# Mutating a minibinder against a DUF2258 protein

The starting design was an 86-residue minibinder that laid its first two helices and a loop against a mostly helical face of a DUF2258 domain-containing protein from Thermoprotei.

Target sequence: MPVVSSGVIRLKYAVDKIKRSLLVEGVNPEAVREAGDVLDALVKDKMLELKLSDEDVAEVEIAYSLEENKVVWDKESLKITVYKPLAELEALIKEKVEEEAKKISAEVSELRSKIERVKRELSEIINRLSELEKSL

Starting binder sequence: SEDDEDVDEELVEEIYEENRDDLRRLFRTARERGGDPLAYVAFFLELLAAIGPFADDPRLASYLRNDPRRGRALARRIIERGRREQ

A model of the two together, with the target as the first chain:
Amino acid sequence: MPVVSSGVIRLKYAVDKIKRSLLVEGVNPEAVREAGDVLDALVKDKMLELKLSDEDVAEVEIAYSLEENKVVWDKESLKITVYKPLAELEALIKEKVEEEAKKISAEVSELRSKIERVKRELSEIINRLSELEKSL
Amino acid sequence: SEDDEDVDEELVEEIYEENRDDLRRLFRTARERGGDPLAYVAFFLELLAAIGPFADDPRLASYLRNDPRRGRALARRIIERGRREQ
């Protein structure tokens, strides 16, 4: 089953790039147009799922077959590979690490409060026992 | 012909030079499939107008939106340009 790719391109152009590839391979213009409408819907749904925008740089790949002069997409084969600048990825990773650190810090702070409460309760018990010993 | 009077020959050459390999393949595959070269090239131009670098080119967009005859005329001139190479 042949696979067609948009190449690495902004997502807003990806479907038209795939249509161009099919057309250059000789697929009937009307079949390409119809296939493009279907693919646009598939890609938009996948973009929503992956929280991608038209301006993201990616490679869109999908397998297809030609049946009765029509393009039939293998919807399960749709793959979007996103490319991000290294600096952007480093910033995202740093942000996630900071978020997790805040969560851990909050949990530690809560645990510390519980420990301090237990320490106070133990100190009171020790003092009461000490006073009891003195009265004997 | 009437269609040829409005064709921007500089645009024809720019499109052909930027897309030479794809256009040559398109001509071959359209012929092999018994298709109408004009229909293939006209649609290729529609797609070209939708993809950078030509997506922001007002000349091409104007040709395709305002009058289907101008788009077909542009397609014919591109086909003719390809024939001169052979």
């Amino acid at each position: 089953m042949p696979v067609v790719s948009s190449g690495v391109i902004r997502l807003k152009y990806a479907v038209d790039k795939i249509k161009r590839s099919l057309l250059v391979e000789g697929v009937n213009p009307e079949a390409v147009r119809e296939a493009g409408d279907v693919l646009d819907a598939l890609v938009k749904d996948k973009m929503l799922e992956l929280k991608l925008s038209d301006e993201d740089v990616a490679e869109v790949e999908i397998a297809y077959s030609l049946e009765e002069n029509k393009v039939v997409w293998d919807k399960e084969s749709l793959k979007i590979t996103v490319y991000k600048p290294l600096a952007e990825l480093e910033a995202l990773i740093k942000e996630k690490v900071e978020e997790e650190a805040k969560k851990i810090s909050a949990e530690v702070s809560e645990l510390r409060s519980k420990i301090e409460r237990v320490k106070r309760e133990l100190s009171e018990i020790i003092n009461r026992l000490s006073e009891l010993e003195k009265s004997l | 012909s009437e269609d040829d009077e409005d064709v921007d020959e500089e645009l024809v050459e720019e499109i052909y030079e930027e897309n030479r390999d794809d256009l040559r393949r398109l001509f071959r595959t359209a012929r092999e499939r018994g298709g109408d070269p004009l229909a293939y090239v006209a649609f290729f131009l529609e797609l070209l107008a939708a993809i950078g670098p030509f997506a922001d080119d007002p000349r091409l967009a104007s040709y395709l939106r305002n009058d289907p005859r101008r788009g077909r005329a542009l397609a014919r001139r591109i086909i003719e340009r390809g024939r001169r190479e052979q």

All structures and binding outcomes here were computed, and none was measured.

Binder helix 1 supplied many of the polar contacts: Asn19 and Asp22 engaged target Arg20, Arg25 paired with target Glu25, and Thr29 and Arg33 hydrogen-bonded to the target backbone. Binder Leu26 joined Tyr40 and Phe43 of helix 2 around target Leu23. Further along, Phe44 and Leu47 lay against target Arg20, Glu46 paired with the target's own Arg33, and loop residue Ile51 rested on target Asp16 and Lys17.

## 1. D22R, R25M, Y40F, L47Y

The variant carrying D22R, R25M, Y40F and L47Y was predicted to bind far worse than the start. It could not be placed reliably on the target. The mutations removed the groups that formed salt bridges with target Arg20 and Glu25, along with the hydroxyl bonded to the backbone of target Gly26. Any of these losses could have mattered.

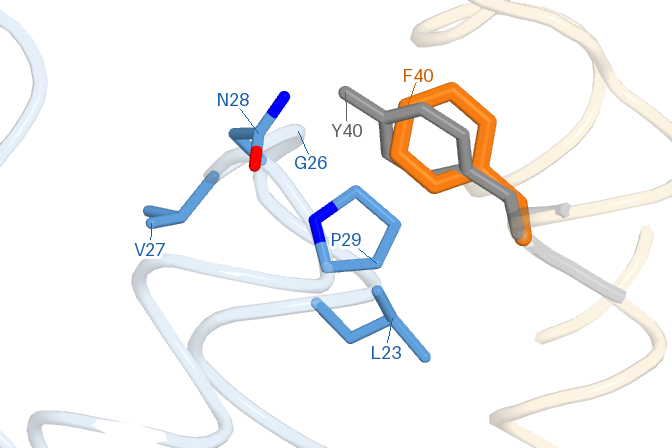
Y40F overlaid on the starting pose near target Leu23, Gly26 and Pro29, with the old side chain gray, the new one orange and target residues blue. Throughout, dashed lines are the polar contacts of just the one model drawn; some don't hold up in repeat predictions, and the text doesn't count them.

## 2. Y40R, F44G, A50G, G52I

Together, Y40R, F44G, A50G and G52I were predicted to diminish binding sharply, and no dependable pose emerged. Binder Tyr40 had covered target Leu23 and the adjoining loop, while Phe44 had met target Arg20 and Val24. Losing both rings probably cost packing, and two new glycines may have loosened helix 2.

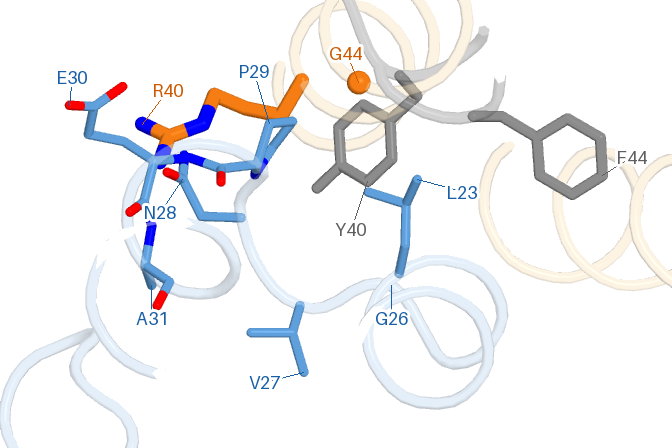
Y40R and F44G superimposed on the starting pose, beside target Leu23 and Gly26 through Ala31.

## 3. N19D, D22Y, R25A, L26V

Predicted binding was much worse with N19D, D22Y, R25A and L26V. Binder Asp19 took over the salt bridge to target Arg20, and Tyr22 lay against target Arg20 and Val24. However, Ala25 could not pair with target Glu25, Val26 only grazed target Leu23 and Val24, and Phe44 lost target Val24. Thinner hydrophobic coverage may have contributed.

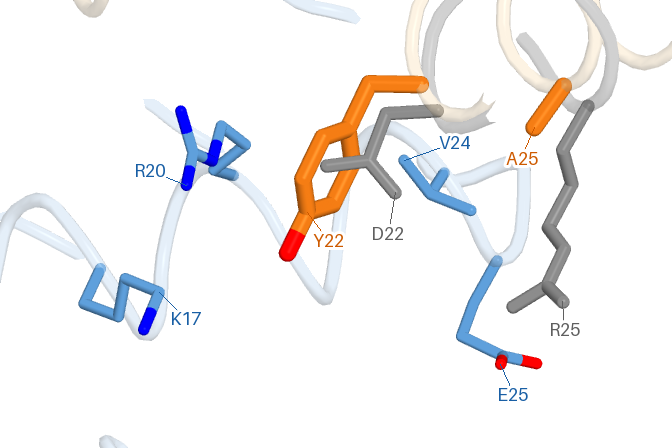
D22Y and R25A with target Arg20, Val24 and Glu25.

## 4. L26M, F43Y

L26M and F43Y were predicted to boost binding over the start, and this variant became the current lead. The flexible Met26 reached target Val24 as well as Leu23. Tyr43 kept the old ring's contacts with target Leu23, Pro29, Val32 and Arg33, and added packing and a hydrogen bond to target Lys19. Tyrosine suits such a spot, where a hydrophobic patch has a polar rim.

Nearby, binder Phe44 traded target Val24 for Leu23, and binder Arg33 bonded to the backbone of target Gly26. The two mutations arrived together, so neither earned the credit alone.

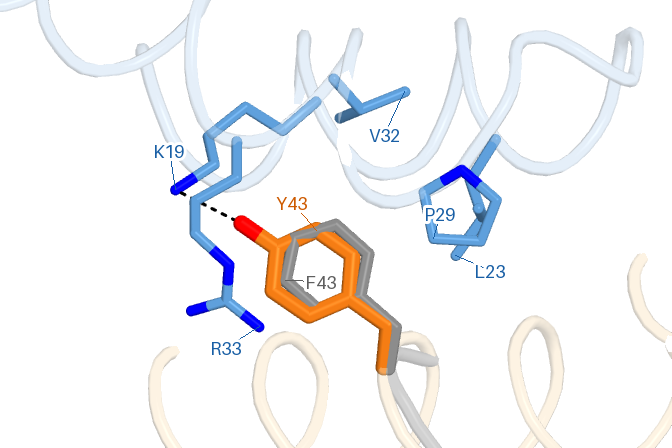
F43Y among target Lys19, Leu23, Pro29, Val32 and Arg33.

## 5. R25F, L47Y

Adding R25F and L47Y to the new lead was predicted to diminish binding greatly. No trustworthy pose was available to explain it. Phe25 could not replace the salt bridge to target Glu25, and tyrosine may have fitted poorly where binder Leu47 had lain against target Asp16, Lys19 and Arg20.

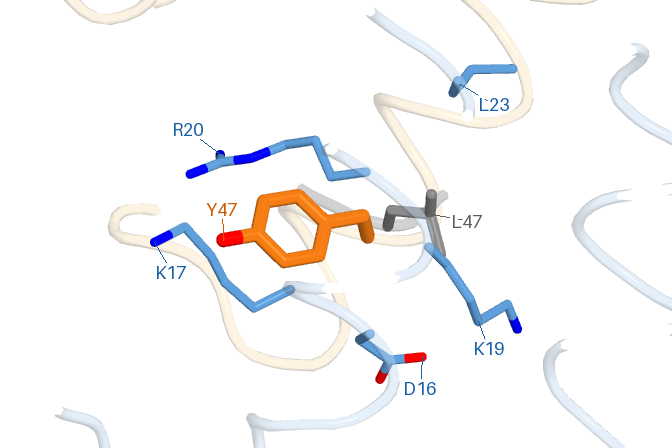
L47Y placed on the lead's pose near target Asp16, Lys19 and Arg20.

## 6. D22E, E32A

D22E with E32A left predicted binding about the same, so the lead stood. In that lead, binder Asp22 touched only target Val24. The longer Glu22 also formed a salt bridge with target Arg20, and binder Ile51 picked up target Tyr13, yet these contacts brought no clear benefit. Binder position 32 had no lasting contact in either form.

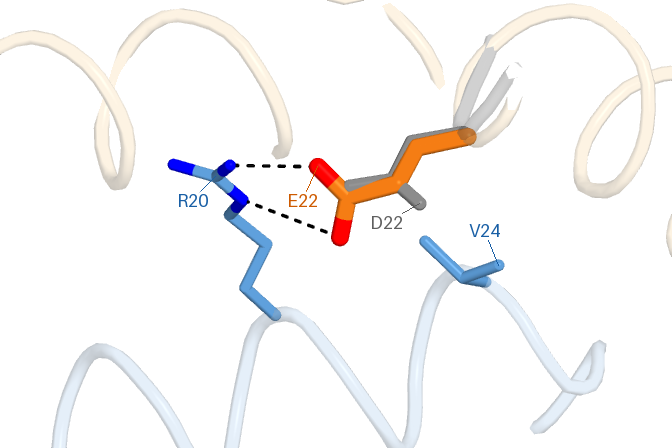
D22E beside target Arg20 and Val24.

## 7. D22E, T29N, I51V, G71A

With D22E, T29N, I51V and G71A, the binder was predicted to bind better, and all four joined L26M and F43Y in the current lead. Glu22 again paired with target Arg20. Asn29 kept threonine's hydrogen bond to the backbone of target Val24, though not the one to Gly26. Val51 met target Tyr13 and Lys17 instead of Asp16 and Lys17, and binder Leu47 also left target Asp16. Ala71, in helix 4, made no persistent contact.

Since D22E had brought no clear gain alongside E32A, the other mutations probably contributed, but the contacts did not reveal which.

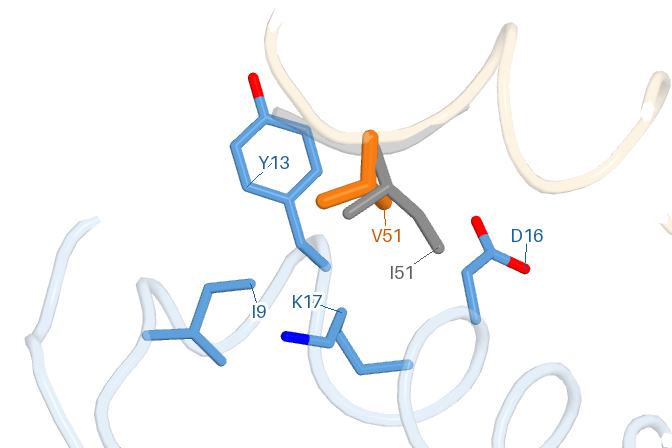
I51V with target Ile9, Tyr13, Asp16 and Lys17.

## 8. N29L, L47I

The N29L and L47I variant was predicted to bind worse than the updated lead. Leu29 rested on target Glu25 and Gly26, but its side chain could not hydrogen-bond to the target backbone. Ile47 added contact with target Asp16, while binder Glu46 lost its salt bridge to target Arg33. The extra packing apparently failed to offset the other changes.

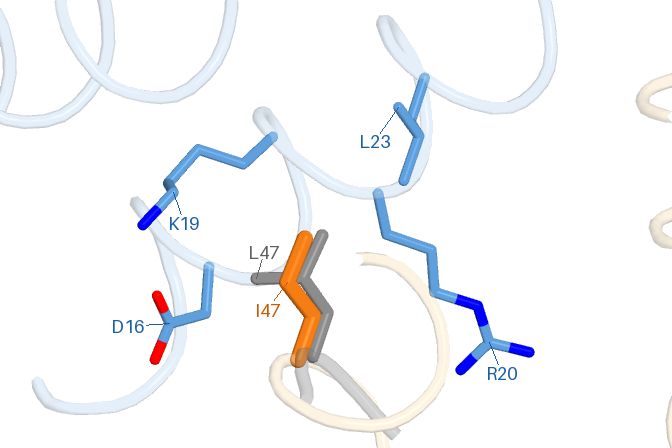
L47I against target Asp16, Lys19, Arg20 and Leu23.

## 9. R25D, R33K, E46T, V51P

R25D, R33K, E46T and V51P were predicted to diminish binding. Asp25 gave up the salt bridge to target Glu25, and Thr46 gave up the one to target Arg33. Binder Lys33 still bonded to the target backbone, now at Glu25, and Pro51 exchanged target Lys17 for Ile9. Poorer charge matching was a plausible cause, though no mutation was isolated.

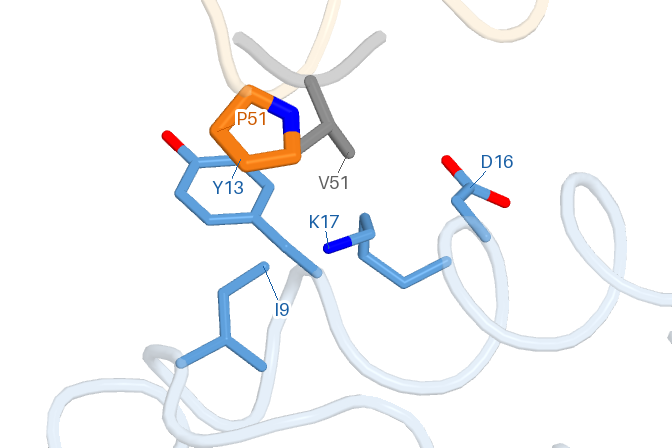
V51P near target Ile9, Tyr13 and Lys17.

## 10. E22D, N29Q, F44Y, A50I

Combining E22D, N29Q, F44Y and A50I made little difference to predicted binding, and none was kept. Binder Asp22 and Asn19 lost their polar links to target Arg20, Gln29 lacked the backbone hydrogen bond, and Tyr44 lost target Leu23. In return, Gln29 touched target Gly26, and Ile50 reached target Tyr13 as well as Asp16. That added packing may have balanced the losses.

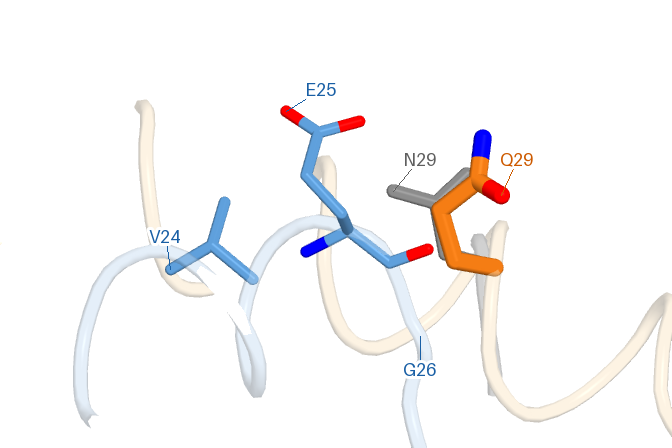
N29Q alongside target Val24, Glu25 and Gly26.

## 11. N19F, L47A

A steep fall in predicted binding followed N19F and L47A. Phe19 lost the hydrogen bond to target Arg20, and Ala47 hardly reached the target where leucine had covered Lys19 and Arg20. Binder Tyr43 also let go of target Lys19, and Tyr40 of target Leu23. Lysine and arginine have long hydrocarbon stems, and Leu47 may have steadied its neighbours by lying across them.

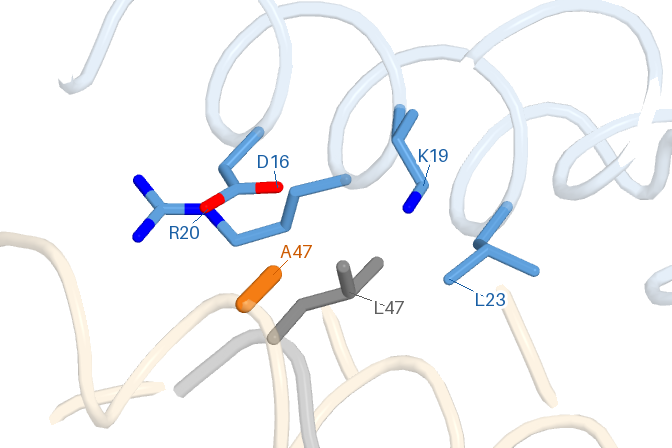
L47A facing target Asp16, Lys19 and Arg20.

## 12. M26V, E46R

The binder with M26V and E46R was predicted to bind far worse. Val26 kept target Val24 but lost Leu23, echoing its poor reach in variant 3. Arg46 reversed the charge that had paired with target Arg33 and found no stable partner. New contacts, including a hydrogen bond from binder Tyr40 to the backbone of target Asn28, evidently did not compensate.

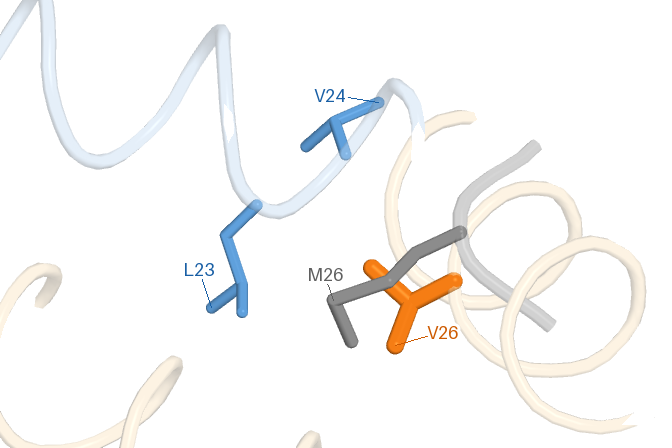
M26V next to target Leu23 and Val24.

## 13. R25F, L47W

R25F plus L47W was predicted to diminish binding severely. Phe25 stayed on target Val24 without the salt bridge to Glu25. Trp47 spread over target Asp16, Lys19 and Arg20, while binder Tyr43 lost its packing against target Lys19 and Val51 lost target Lys17. The bulky indole may have disturbed its neighbours, although R25F, shared with variant 5, could equally have been responsible.

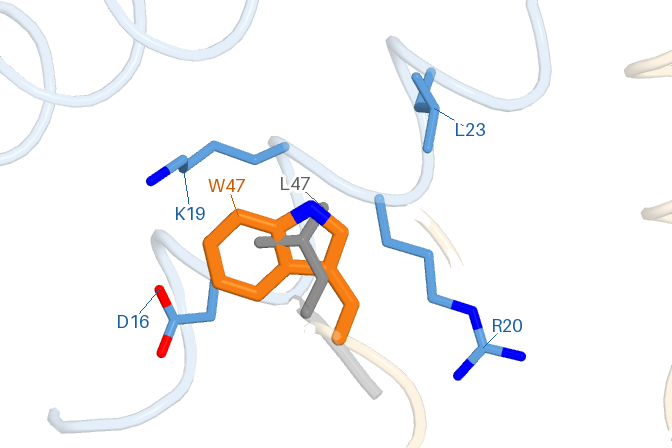
L47W with target Asp16, Lys19, Arg20 and Leu23.

## 14. E22K, N29V

With E22K and N29V, the design was predicted to bind much worse. Lys22 placed a positive charge near target Arg20, likely turning attraction into repulsion. Val29 touched target Gly26 but lost the backbone hydrogen bond. Elsewhere, binder Asn19, Phe44 and Glu46 lost their respective links to target Arg20, Leu23 and Arg33, suggesting a wider disturbance.

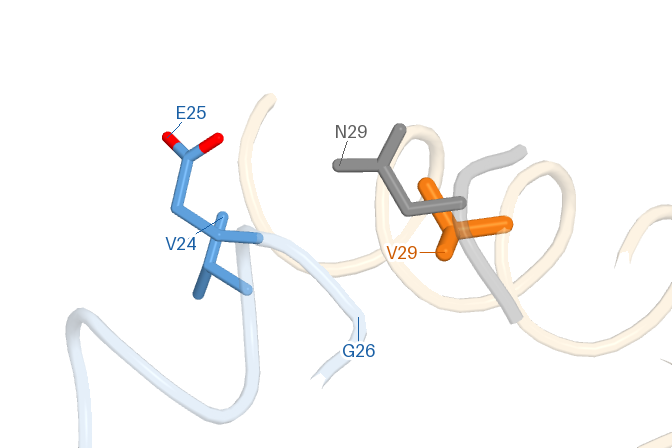
N29V beside target Val24, Glu25 and Gly26.

## 15. L47F, A50G

Predicted binding held roughly steady with L47F and A50G, and the lead was retained. Phe47 added target Asp16 and Leu23 to leucine's contacts, and binder Phe44 regained target Val24. Against that, Gly50 left target Asp16, Tyr43 and Val51 lost packing on the target's lysines, and binder Glu46 lost its salt bridge. Gains and losses may have cancelled, so an aromatic ring at 47 seemed tolerable in this setting.

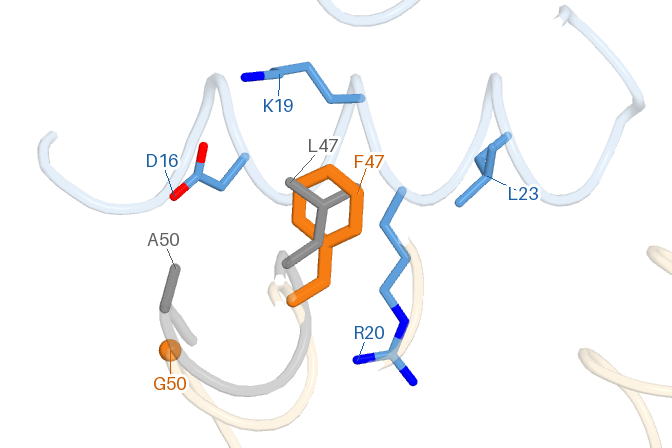
L47F and A50G near target Asp16, Lys19, Arg20 and Leu23.

## 16. E22M, M26E

E22M and M26E were predicted to diminish binding drastically, leaving the binder's placement uncertain. Met22 had no charge to offer target Arg20. Glu26 put a carboxylate where methionine had covered target Leu23 and Val24, and burying a charge on that hydrophobic patch would probably be costly.

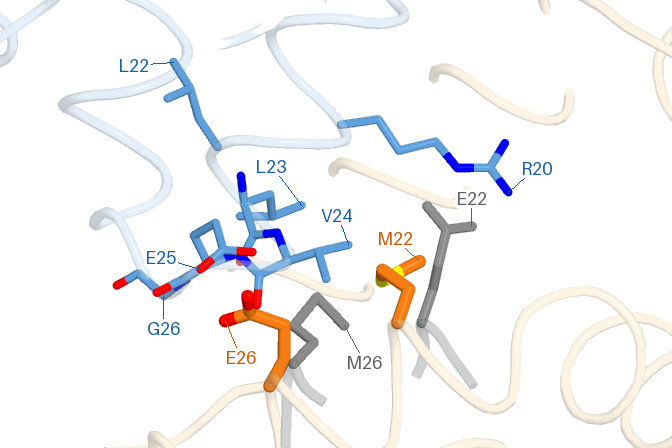
E22M and M26E mapped onto the lead's pose, with target Arg20, Leu23 and Val24.

## 17. N19S, R25G, R33E, Y43E

The variant with N19S, R25G, R33E and Y43E was predicted to bind worse. Ser19, Gly25 and Glu33 only brushed the target, losing the polar bonds their predecessors had made. Glu43 gave up target Lys19 and Val32 but formed a salt bridge with target Arg33, which binder Glu46 lost. In effect, that bridge simply changed partners.

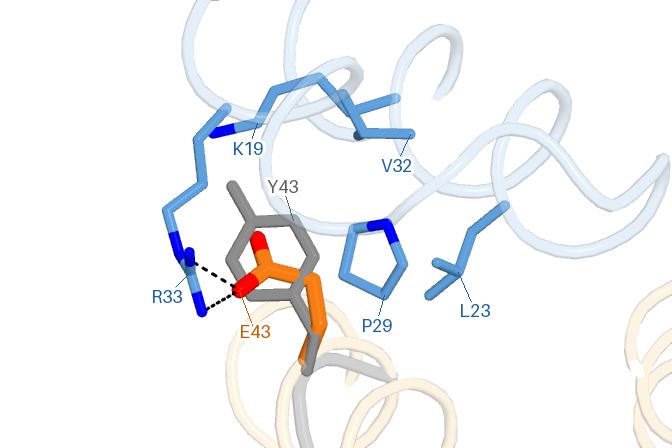
Y43E among target Lys19, Leu23, Pro29, Val32 and Arg33.

## The best design and what the target wants

Variant 7 was the best overall. It carried D22E, L26M, T29N, F43Y, I51V and G71A, had a confidently modelled interface, and was predicted to bind far better than the start.

Final binder sequence: SEDDEDVDEELVEEIYEENRDELRRMFRNARERGGDPLAYVAYFLELLAAVGPFADDPRLASYLRNDPRRARALARRIIERGRREQ

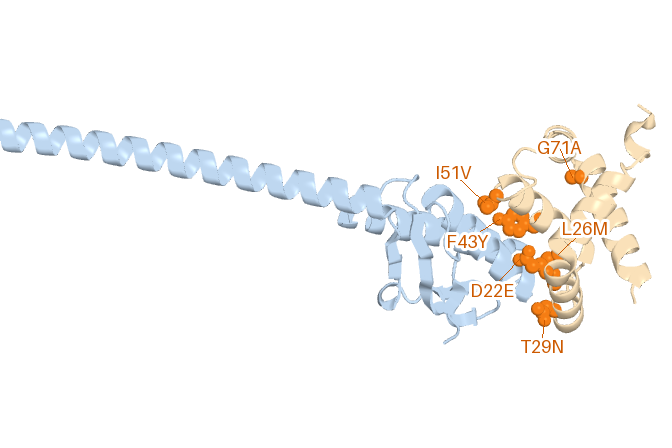
The final complex, with the target pale blue, the binder pale orange and side chains that differ from the start as orange spheres.

The predictions favored a well-covered hydrophobic centre on target Leu23 and Val24, with methionine at binder position 26 and aromatic rings at 40, 43 and 44. Tyrosines at 40 and 43 also offered hydrogen bonds, to the backbone of target Gly26 and to target Lys19. At binder position 47, leucine suited the stems of target Lys19 and Arg20, and phenylalanine was tolerated.

Around that centre, they favored matched charges: binder Glu22 for target Arg20, binder Arg25 for target Glu25, and binder Glu46 for target Arg33. Binder Asn19, Asn29 and Arg33 added hydrogen bonds, while Ala50 and Val51 covered the edge near target Tyr13, Asp16 and Lys17. Some polar links could be lost without a net predicted cost when packing grew elsewhere.

The predictions argued against replacing binder Arg25 or Tyr40, a positive charge at 22 or 46, valine or glutamate at 26, a purely hydrophobic residue at 29, and alanine, isoleucine, tyrosine or tryptophan at 47. Every variant changed several positions, so each of these preferences remains an inference.